Minibinder design against an Enterococcus M15 family metallopeptidase

The site on this Enterococcus M15 family metallopeptidase posed a problem of mixed chemistry. Aromatic and aliphatic side chains lay among acidic and basic ones, so a binder had to cover nonpolar surface while finding partners for the polar groups around it. The starting design was a helical minibinder of 67 residues.

Target sequence: MVDKRIATSYEALKAAAKKVNINLHLVSSYRSVAYQKQVFNERVSQLESQDHLGREAAIKKAKLTMTEPGYSEHHTGLAVDVVDEKWLSSNPDMILDESYSKQPGAQWLQKNASRFGFIVRYPAGKENITKITYEPWHLRYVGIESAQYITTQDLTLEEYLTQLEKWEGYEH

Starting binder sequence: MSMRELMKAEVKAGRSNPELRSLAEPFARLLARASSDAEFDEAFSDDLFEKYKEFERALIEALERSR

This is the structural model for those sequences.
């Protein structure tokens, strides 16, 4: 279930994708700190048993693919993990993977999400700024005008905030 | 990053620009009243959300003129 403030925008994004035969699938949206803690601990336990890791090594490995509790943008209610049904049916075991970037659904999202107020929050080639590897499925709502500006200027959210902080609004 | 945190940066930028200051003011008041993200989200009404889109549009237009 998406946040009320983004629900209309997300439904519009889905409707636009459907017109070009891309059926978006919401993998996750709002995530409480308590729930993220549960999911993170479950992943750590899986790595301990399946990969025969000590707890500290399992935590290190879990962090490569999952944000620690309290640090995820999903706690804001403004982030969604989205793929499409074609990808989901062909990759049921590893749906949130960078190889999704090569799929038509991911490429469509990259080109079109900004028209609906969403950005690809962790884009390719900006990892030194965002500190997160490329996530073609992770969309962040920032508002239509901001999303279009950020995307057309090839910015991350961090870079946009830096522009705002340095901007002096005197004479045009 | 929360909507509250994003709005703080936008309001600061908007208040530094005379033509945007009045558009930013409702959101400066919202930010001043809300002490947490939860209080902010509850107070950020549908009416304020529509006004926010107007403020956001004006802010982006001003940024584009300054580049």
């Amino acid at each position: 279930m998406v946040d009320k403030r983004i629900a209309t925008s997300y439904e519009a994004l889905k409707a636009a994708a459907k017109k070009v035969n891309i059926n978006l699938h919401l993998v996750s949206s709002y995530r409480s700190v308590a729930y993220q803690k549960q999911v993170f601990n479950e992943r750590v336990s899986q790595l301990e048993s399946q990969d025969h890791l000590g707890r500290e090594a399992a935590i290190k490995k879990a962090k490569l693919t999952m944000t620690e509790p309290g640090y995820s943008e999903h706690h804001t209610g403004l982030a969604v993990d989205v793929v499409d049904e074609k990808w989901l049916s062909s990759n049921p075991d590893m749906i949130l993977d960078e190889s999704y970037s090569k799929q038509p659904g991911a490429q469509w999202l990259q080109k079109n999400a900004s028209r609906f107020g969403f950005i690809v929050r962790y884009p390719a080639g900006k990892e030194n700024i965002t500190k997160i590897t490329y996530e073609p499925w992770h969309l962040r709502y920032v508002g239509i005008e901001s999303a279009q500006y950020i995307t057309t200027q090839d910015l991350t959210l961090e870079e946009y905030l830096t522009q705002l902080e340095k901007w002096e609004g005197y004479e045009h | 990053m929360s909507m509250r945190e994003l709005m703080k940066a936008e309001v600061k930028a908007g208040r530094s620009n005379p033509e945007l200051r009045s558009l930013a003011e409702p959101f400066a008041r919202l930010l001043a009243r809300a002490s947490s993200d939860a209080e902010f989200d509850e107070a950020f009404s549908d009416d304020l959300f529509e006004k926010y889109k107007e403020f956001e549009r004006a802010l982006i237009e001003a940024l584009e003129r300054s580049r």

All structures and binding effects described here were computed, and none was measured. Each variant was built on, and compared with, the best design so far, called the parent.

1. The grip of the D41E variant on the target was predicted neither to tighten nor to loosen. Asp41, in the binder's third helix, had packed against target Arg5 and formed a salt bridge with it. The longer glutamate gave up the packing but kept the bridge, suggesting that either acid could serve here. The parent was retained.

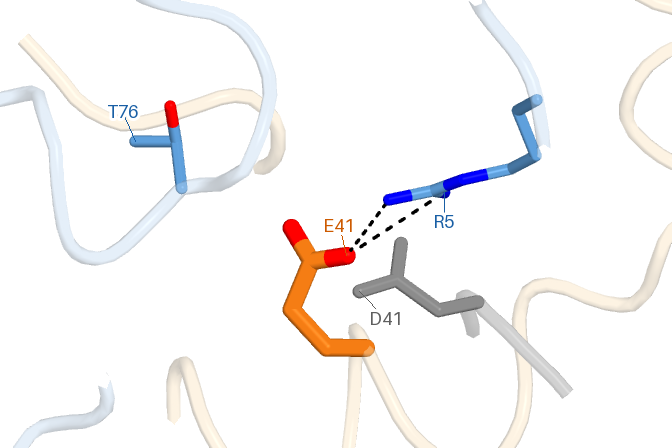
D41E near target Arg5 and Thr76, with the old side chain in gray, the new one in orange and target residues in blue. The close-ups each come from a single predicted structure, whose polar contacts are dashed; the text counts only contacts that most of the models share.

2. The L63N variant was predicted to bind less strongly and was dropped. Leu63, in the binder's fourth helix, had rested against target Trp167. The variant could not be placed reliably, so its contacts were unknown, but a polar amide was probably a poor replacement for a hydrocarbon beside an indole ring.

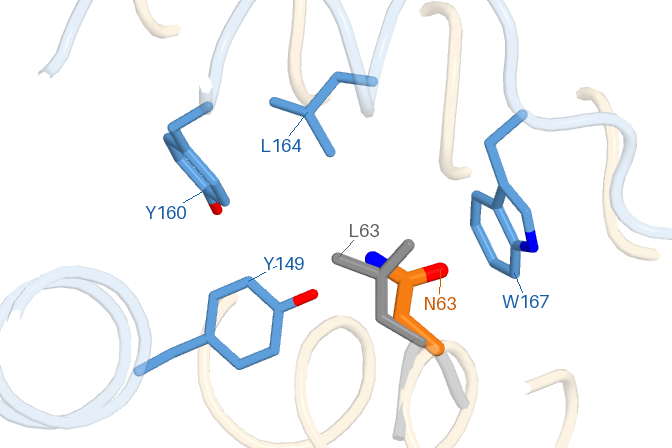
L63N laid onto the parent's pose, with target Tyr149, Tyr160, Leu164 and Trp167.

3. In the model, the E56Q variant engaged the target far more strongly than the parent did. Glu56, in the binder's fourth helix, had hydrogen bonded to target Ser146, whereas glutamine bonded to the backbone of target Val142. An amide can donate a hydrogen bond, which a charged carboxylate cannot, and removing a charge near target Glu145 may also have helped. Binder Phe44 also gained packing on target Arg5. This variant became the parent.

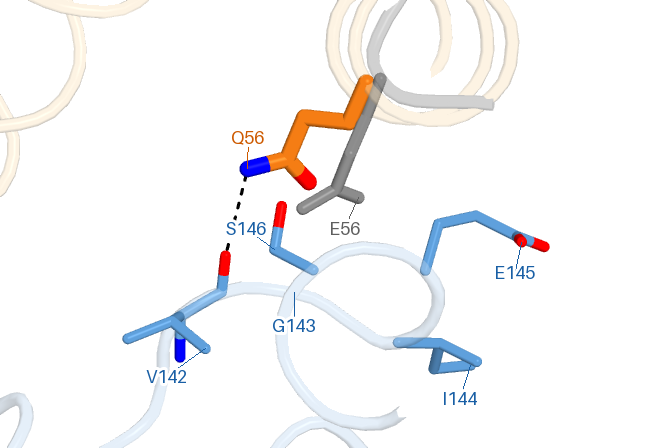
E56Q beside the target stretch from Val142 to Ser146.

4. With E10D/D41L/R57F/R67E, the predicted complex seemed much more loosely bound. In the parent, binder Asp41 had paired with target Arg5 and binder Arg57 had packed on target Glu145, while binder Glu10 and Arg67 made only glancing contacts. No dependable pose emerged for the variant. Replacing charged residues with nonpolar ones beside target charges may have hurt, but no single substitution could be blamed, and none was kept.

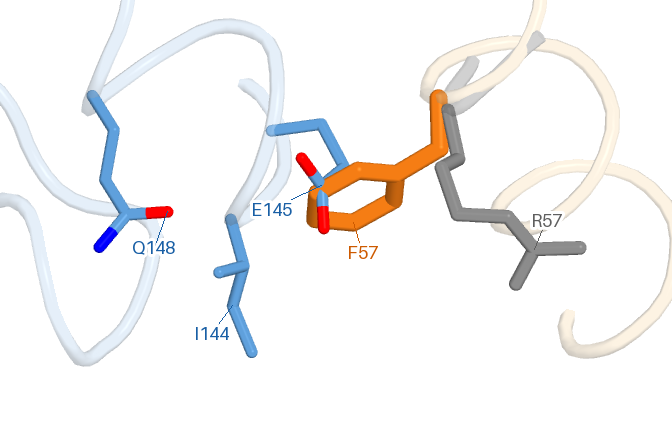
R57F laid onto the parent's pose, with target Ile144, Glu145 and Gln148.

5. The grip of the F44Y variant was predicted to loosen. Phe44, in the loop before the binder's fourth helix, had packed on target Arg5, and tyrosine did the same. A few contacts even appeared elsewhere, including binder Lys12 against target Glu168, so the contacts did not explain the cost of the added hydroxyl. Phenylalanine stayed.

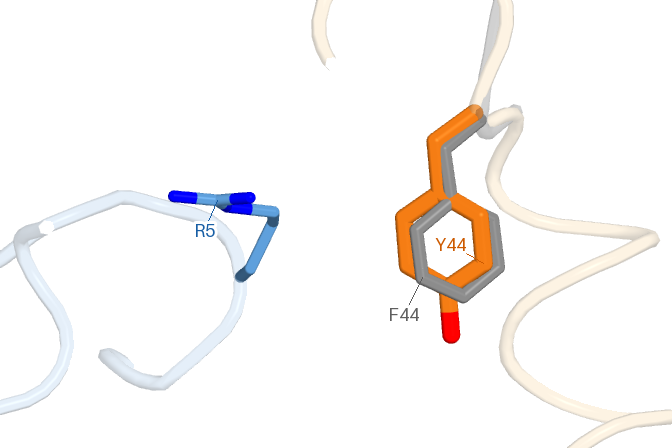
F44Y beside target Arg5.

6. The L6K variant was expected to bind far less strongly and was discarded. Leu6, in the binder's first helix, had packed on target Val142. Lysine still reached that valine, but the pose shifted, separating binder Leu63 from target Tyr149 and binder Ser66 from target Trp167. The likely cause was the cost of putting a charged amine into largely nonpolar surroundings.

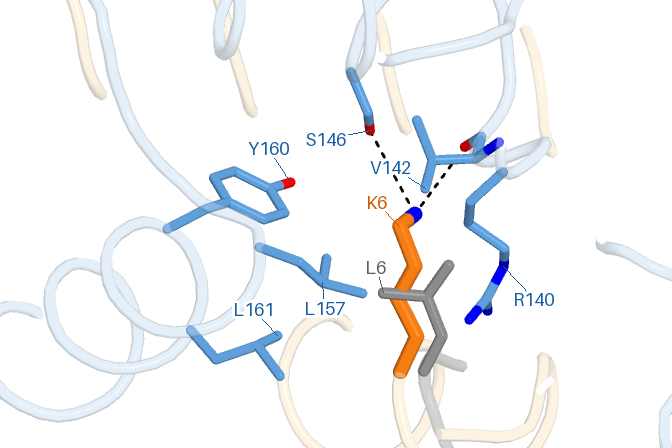
L6K among target Arg140, Val142, Leu157, Tyr160 and Leu161.

7. The M3R variant was modelled as engaging the target more strongly than the parent did. Met3, in the binder's first helix, had packed on target Leu78 and Tyr141. Arginine kept the Leu78 contact and added a salt bridge to target Asp3, which apparently outweighed its closeness to the like charge of target Arg5. Binder Met1 gained a backbone hydrogen bond to target Glu73 and binder Leu6 met target Tyr160, although binder Asp41 lost its bridge to target Arg5. M3R was carried forward.

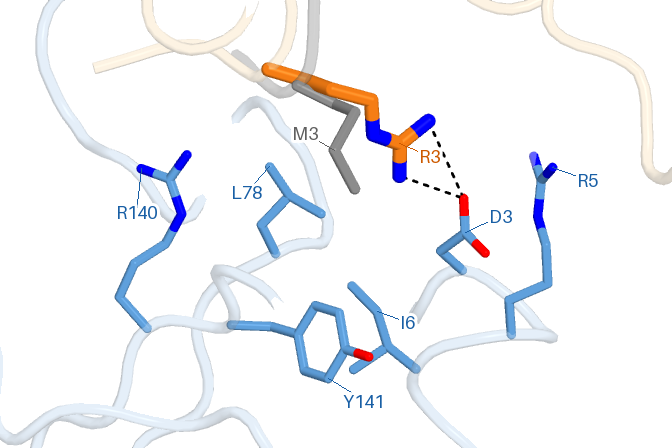
M3R with target Asp3, Arg5, Leu78 and Tyr141.

8. With E10A, the computed complex seemed far more loosely bound. Glu10, in the binder's first helix, had only grazed target Ser146 and Leu164, and alanine grazed Leu164 alone. Binder Leu6 meanwhile left target Val142 and Tyr160 for Leu157. The glutamate's own contacts were too slight to explain the loss, though it may have helped to position the helix. The parent was retained.

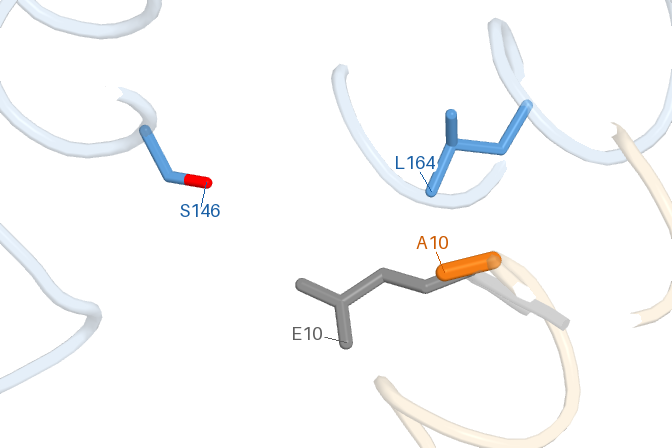
E10A near target Ser146 and Leu164.

9. The grip of the Q56N variant was predicted to loosen greatly. Binder Gln56 had hydrogen bonded to the backbone of target Val142, but asparagine bonded to target Ser146 instead, and binder Leu6 also lost its packing on Val142. One methylene shorter, the amide probably could not reach that backbone, so length seemed to matter as well as chemistry. Glutamine stayed.

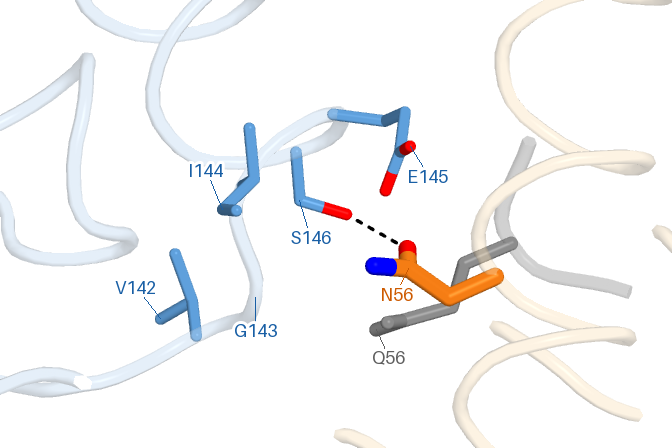
Q56N beside target Val142, Gly143, Glu145 and Ser146.

10. The R3H/A13D/S16A/D46E variant was predicted to bind far less strongly and was set aside. Binder His3 kept the packing on target Leu78 but lacked arginine's bridge to target Asp3. Binder Glu46, in the fourth helix, only brushed target Lys4, where aspartate had bridged to Lys4 and Arg5. In the binder's first helix, Asp13 added hydrogen bonds to the backbone of target Glu168 and Gly169, while position 16 remained marginal. The lost salt bridges were a plausible cause, but the substitutions could not be separated.

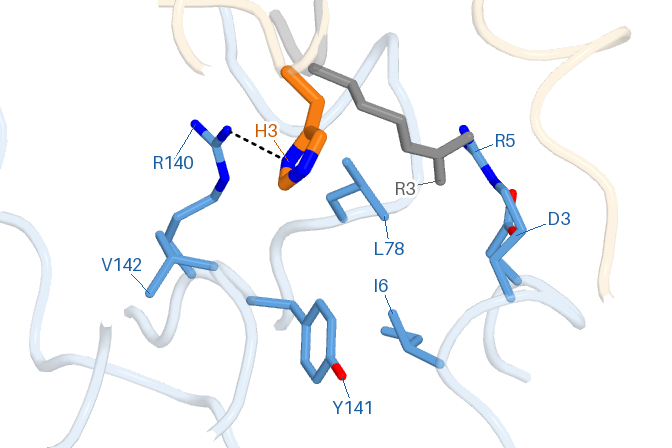
R3H with target Asp3, Arg5, Leu78 and Tyr141.

11. In the model, the S16R variant engaged the target about as strongly as the parent did. Binder Ser16 had merely skimmed the target loop from Trp167 to Tyr170, whereas arginine hydrogen bonded to the backbone of target Leu164, Glu165 and Trp167. Binder Arg67, however, lost its bond to target Gln153. Such losses, or the cost of ordering a flexible side chain, may have cancelled the gain. The parent was unchanged.

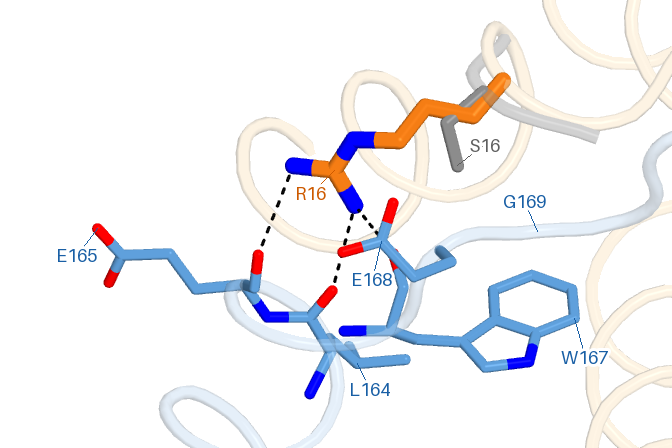
S16R beside target Leu164, Glu165, Trp167 and Glu168.

12. With E64D, the modelled complex seemed just as tightly bound. Glu64, near the end of the binder's fourth helix, had packed on target Tyr149, and the shorter aspartate did too. This contact apparently did not depend on the length of the acid. Glutamate was retained.

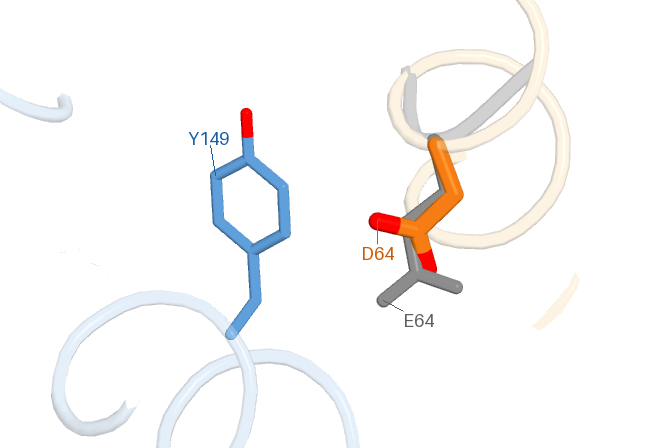
E64D against target Tyr149.

13. The grip of the R3T/Q56N/R57F/R67S variant was predicted to loosen greatly. The binder took a different pose, in which Phe57, whose predecessor had bridged to target Glu145, lay among target Ile6, Leu78 and Tyr141. Binder Thr3 bonded to target Ser72, Asn56 to target Arg140, and Ser67 to target Glu145, replacing bonds to Asp3, Val142 and Gln153 respectively. Q56N had already been very costly alone, but the share of the others was unknown. None was kept.

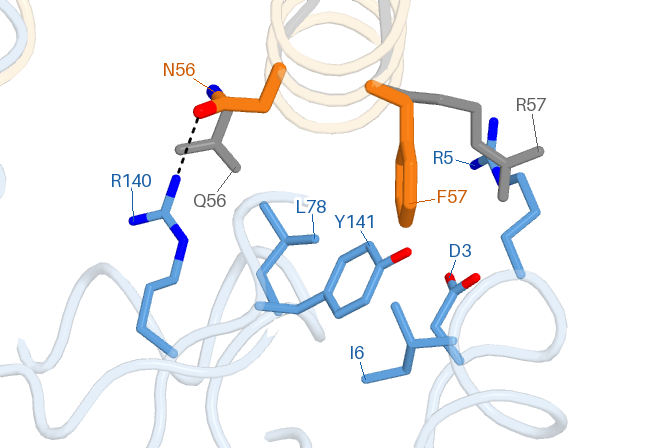
R57F and Q56N, with the parent laid onto the new pose, near target Ile6, Leu78, Arg140 and Tyr141.

14. The F49V variant was expected to bind far less strongly and was dropped. Phe49, in the binder's fourth helix, had packed on target Arg5, whereas valine made no lasting contact. Binder Arg3, Ser45 and Asp46 also lost their links to target Asp3, Arg5 and Lys4, respectively. An aromatic ring suits packing against arginine, and this one probably supported the surrounding polar network too.

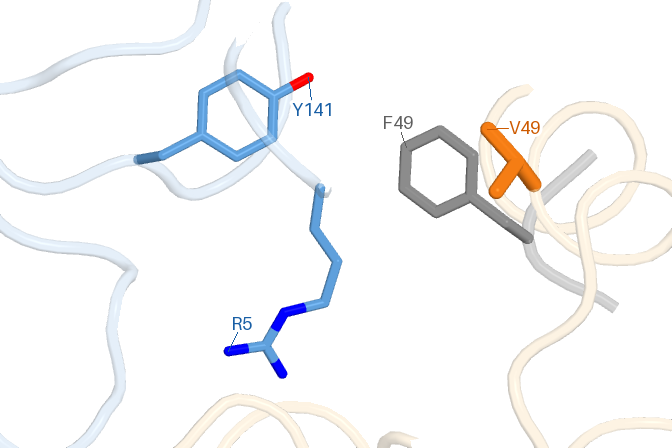
F49V near target Arg5 and Tyr141.

15. The S16R/E19K/A34T/R67Q variant was modelled as engaging the target more strongly than the parent did. Binder Arg16 again bonded to the backbone of target Leu164, Glu165 and Trp167. Lys19, in the binder's second helix, brushed target Glu171, where the former glutamate had made no steady contact, and binder Asn17 gained hydrogen bonds to target Gly169 and Glu171. The binder's terminal Gln67 bonded to target Tyr149 in place of Gln153, while its loop residue 34 stayed off the interface. The added positive charge may have suited this acidic end of the target, but S16R alone had been neutral and no substitution could be credited individually. All four entered the new parent.

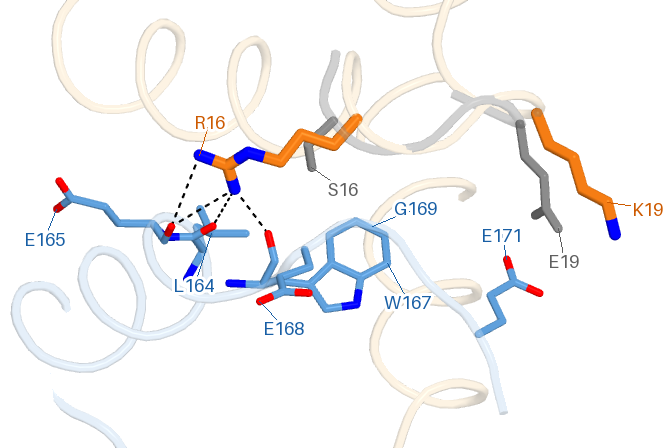
S16R and E19K beside target Leu164, Glu165, Trp167, Glu168 and Glu171.

16. With E10V, the predicted complex seemed far more loosely bound. Binder Glu10 had lightly touched target Ser146, Tyr160 and Leu164, and valine touched only Leu164. As with alanine, binder Leu6 lost target Tyr160 and binder Asn17 lost target Trp167. This again suggested an indirect role for the glutamate in seating the first helix, and it was retained.

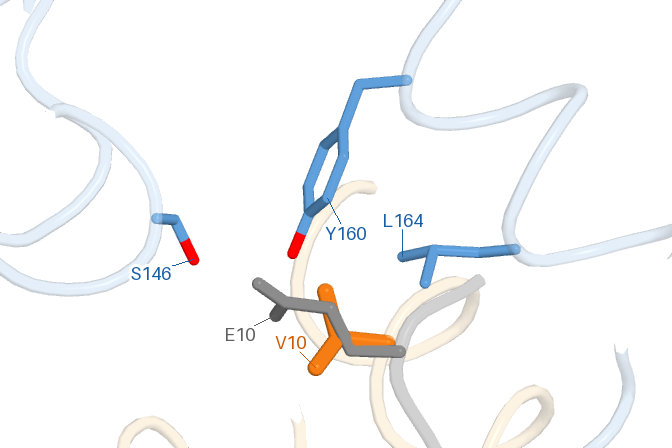
E10V near target Ser146, Tyr160 and Leu164.

17. The predicted grip of the R16N variant neither tightened nor loosened appreciably. Binder Asn16 gave up arginine's bonds to the backbone of target Leu164, Glu165 and Trp167, bonding instead to the backbone of Glu168 and packing on Tyr170. The target loop seemed able to accommodate several polar side chains here. The parent kept arginine.

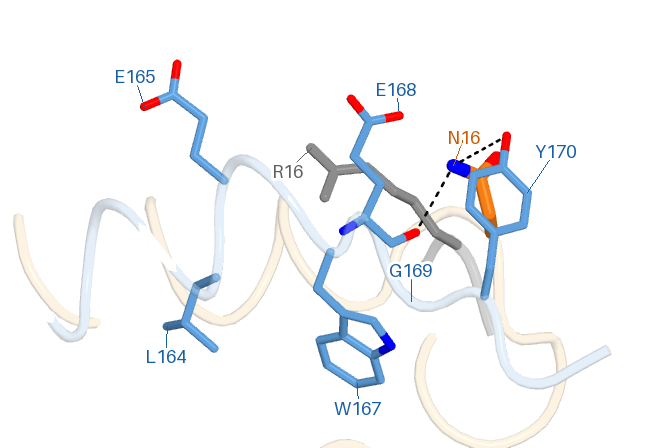
R16N beside the target segment from Leu164 to Tyr170.

18. The D46K variant was predicted to bind far less strongly and was discarded. Binder Asp46 had formed a salt bridge with target Arg5, whereas lysine found no stable partner. The backbone bonds from binder Phe44 and Ser45 to Arg5 vanished, as did the bridge from binder Arg3 to target Asp3. Binder Asp41 took up a bridge to Arg5, evidently without making up the loss. Charge repulsion probably unsettled this whole corner.

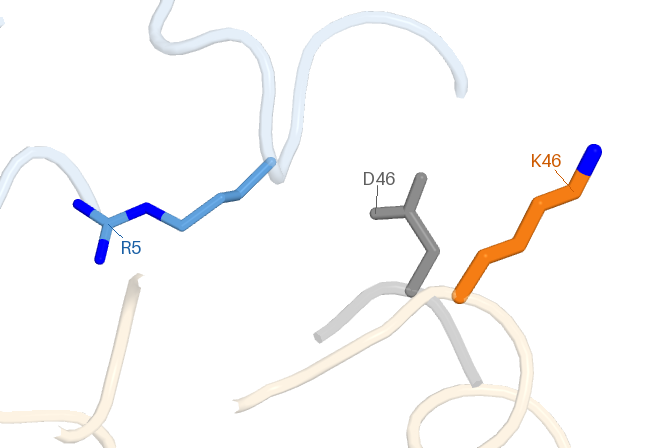
D46K near target Arg5.

19. In the model, the R16P/S45T/K53Q/Q67R variant engaged the target less strongly than the parent did. Binder Pro16 could not donate arginine's hydrogen bonds and may have distorted the helix, as neighboring Asn17 lost its contacts with target Trp167 and Gly169. Binder Thr45 lost the backbone bond to target Arg5, and binder Arg67 the bond to target Tyr149. Binder position 53 stayed peripheral, brushing target Tyr141 instead of Glu145. The loss could not be assigned to one substitution, and the parent stood.

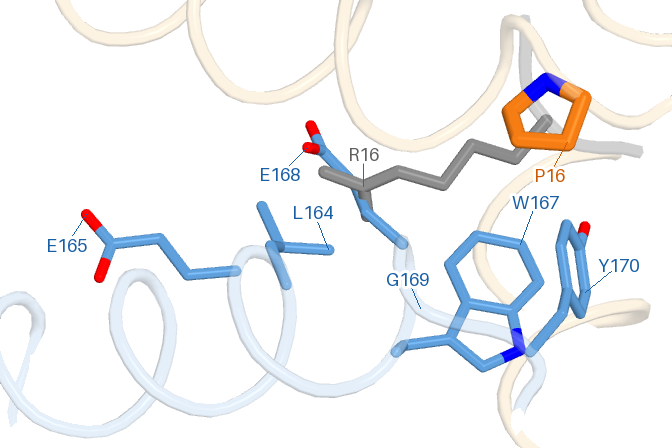
R16P beside target Leu164, Trp167, Glu168, Gly169 and Tyr170.

The best design overall was variant 15, which carried M3R/S16R/E19K/A34T/E56Q/R67Q relative to the start. It was predicted to bind far more strongly than the starting design, with a confidently modelled interface.

Final binder sequence: MSRRELMKAEVKAGRRNPKLRSLAEPFARLLARTSSDAEFDEAFSDDLFEKYKEFQRALIEALERSQ

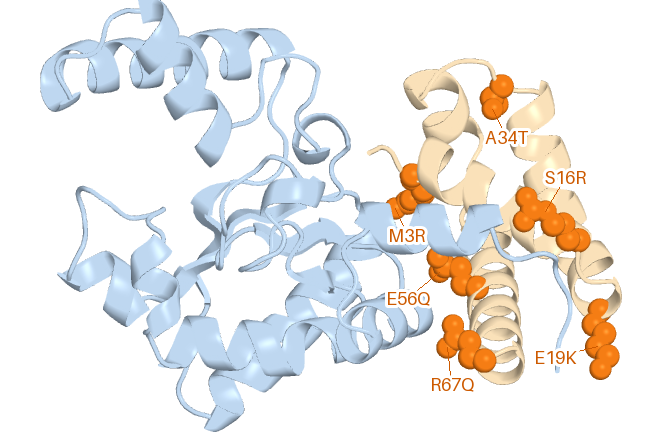
The whole final complex, with the target in pale blue, the binder in pale orange and side chains that differ from the start as orange spheres.

For this target, the predictions favored nonpolar packing supported by well-placed polar groups. Leucine at binder position 6 covered target Val142 and Tyr160, and leucine at 63 lay against target Tyr149, Leu164 and Trp167. Binder Met1, Leu20, Leu59 and Ile60 added packing but were never varied. Binder position 56 called for glutamine, an amide long enough to reach the backbone of target Val142. Around target Asp3 and Arg5, the preferred binder residues were arginine at 3, phenylalanine at 44 and 49, and aspartate at 46. Glutamate was favored at binder position 10 despite its faint contacts, while positions 16, 41 and 64 tolerated the polar alternatives tried singly.

The predictions argued against lysine at binder positions 6 and 46, asparagine at 56 and 63, alanine or valine at 10, tyrosine at 44 and valine at 49. They favored keeping the existing packing and the network around target Arg5 intact, since extra hydrogen bonds alone did not reliably improve predicted binding.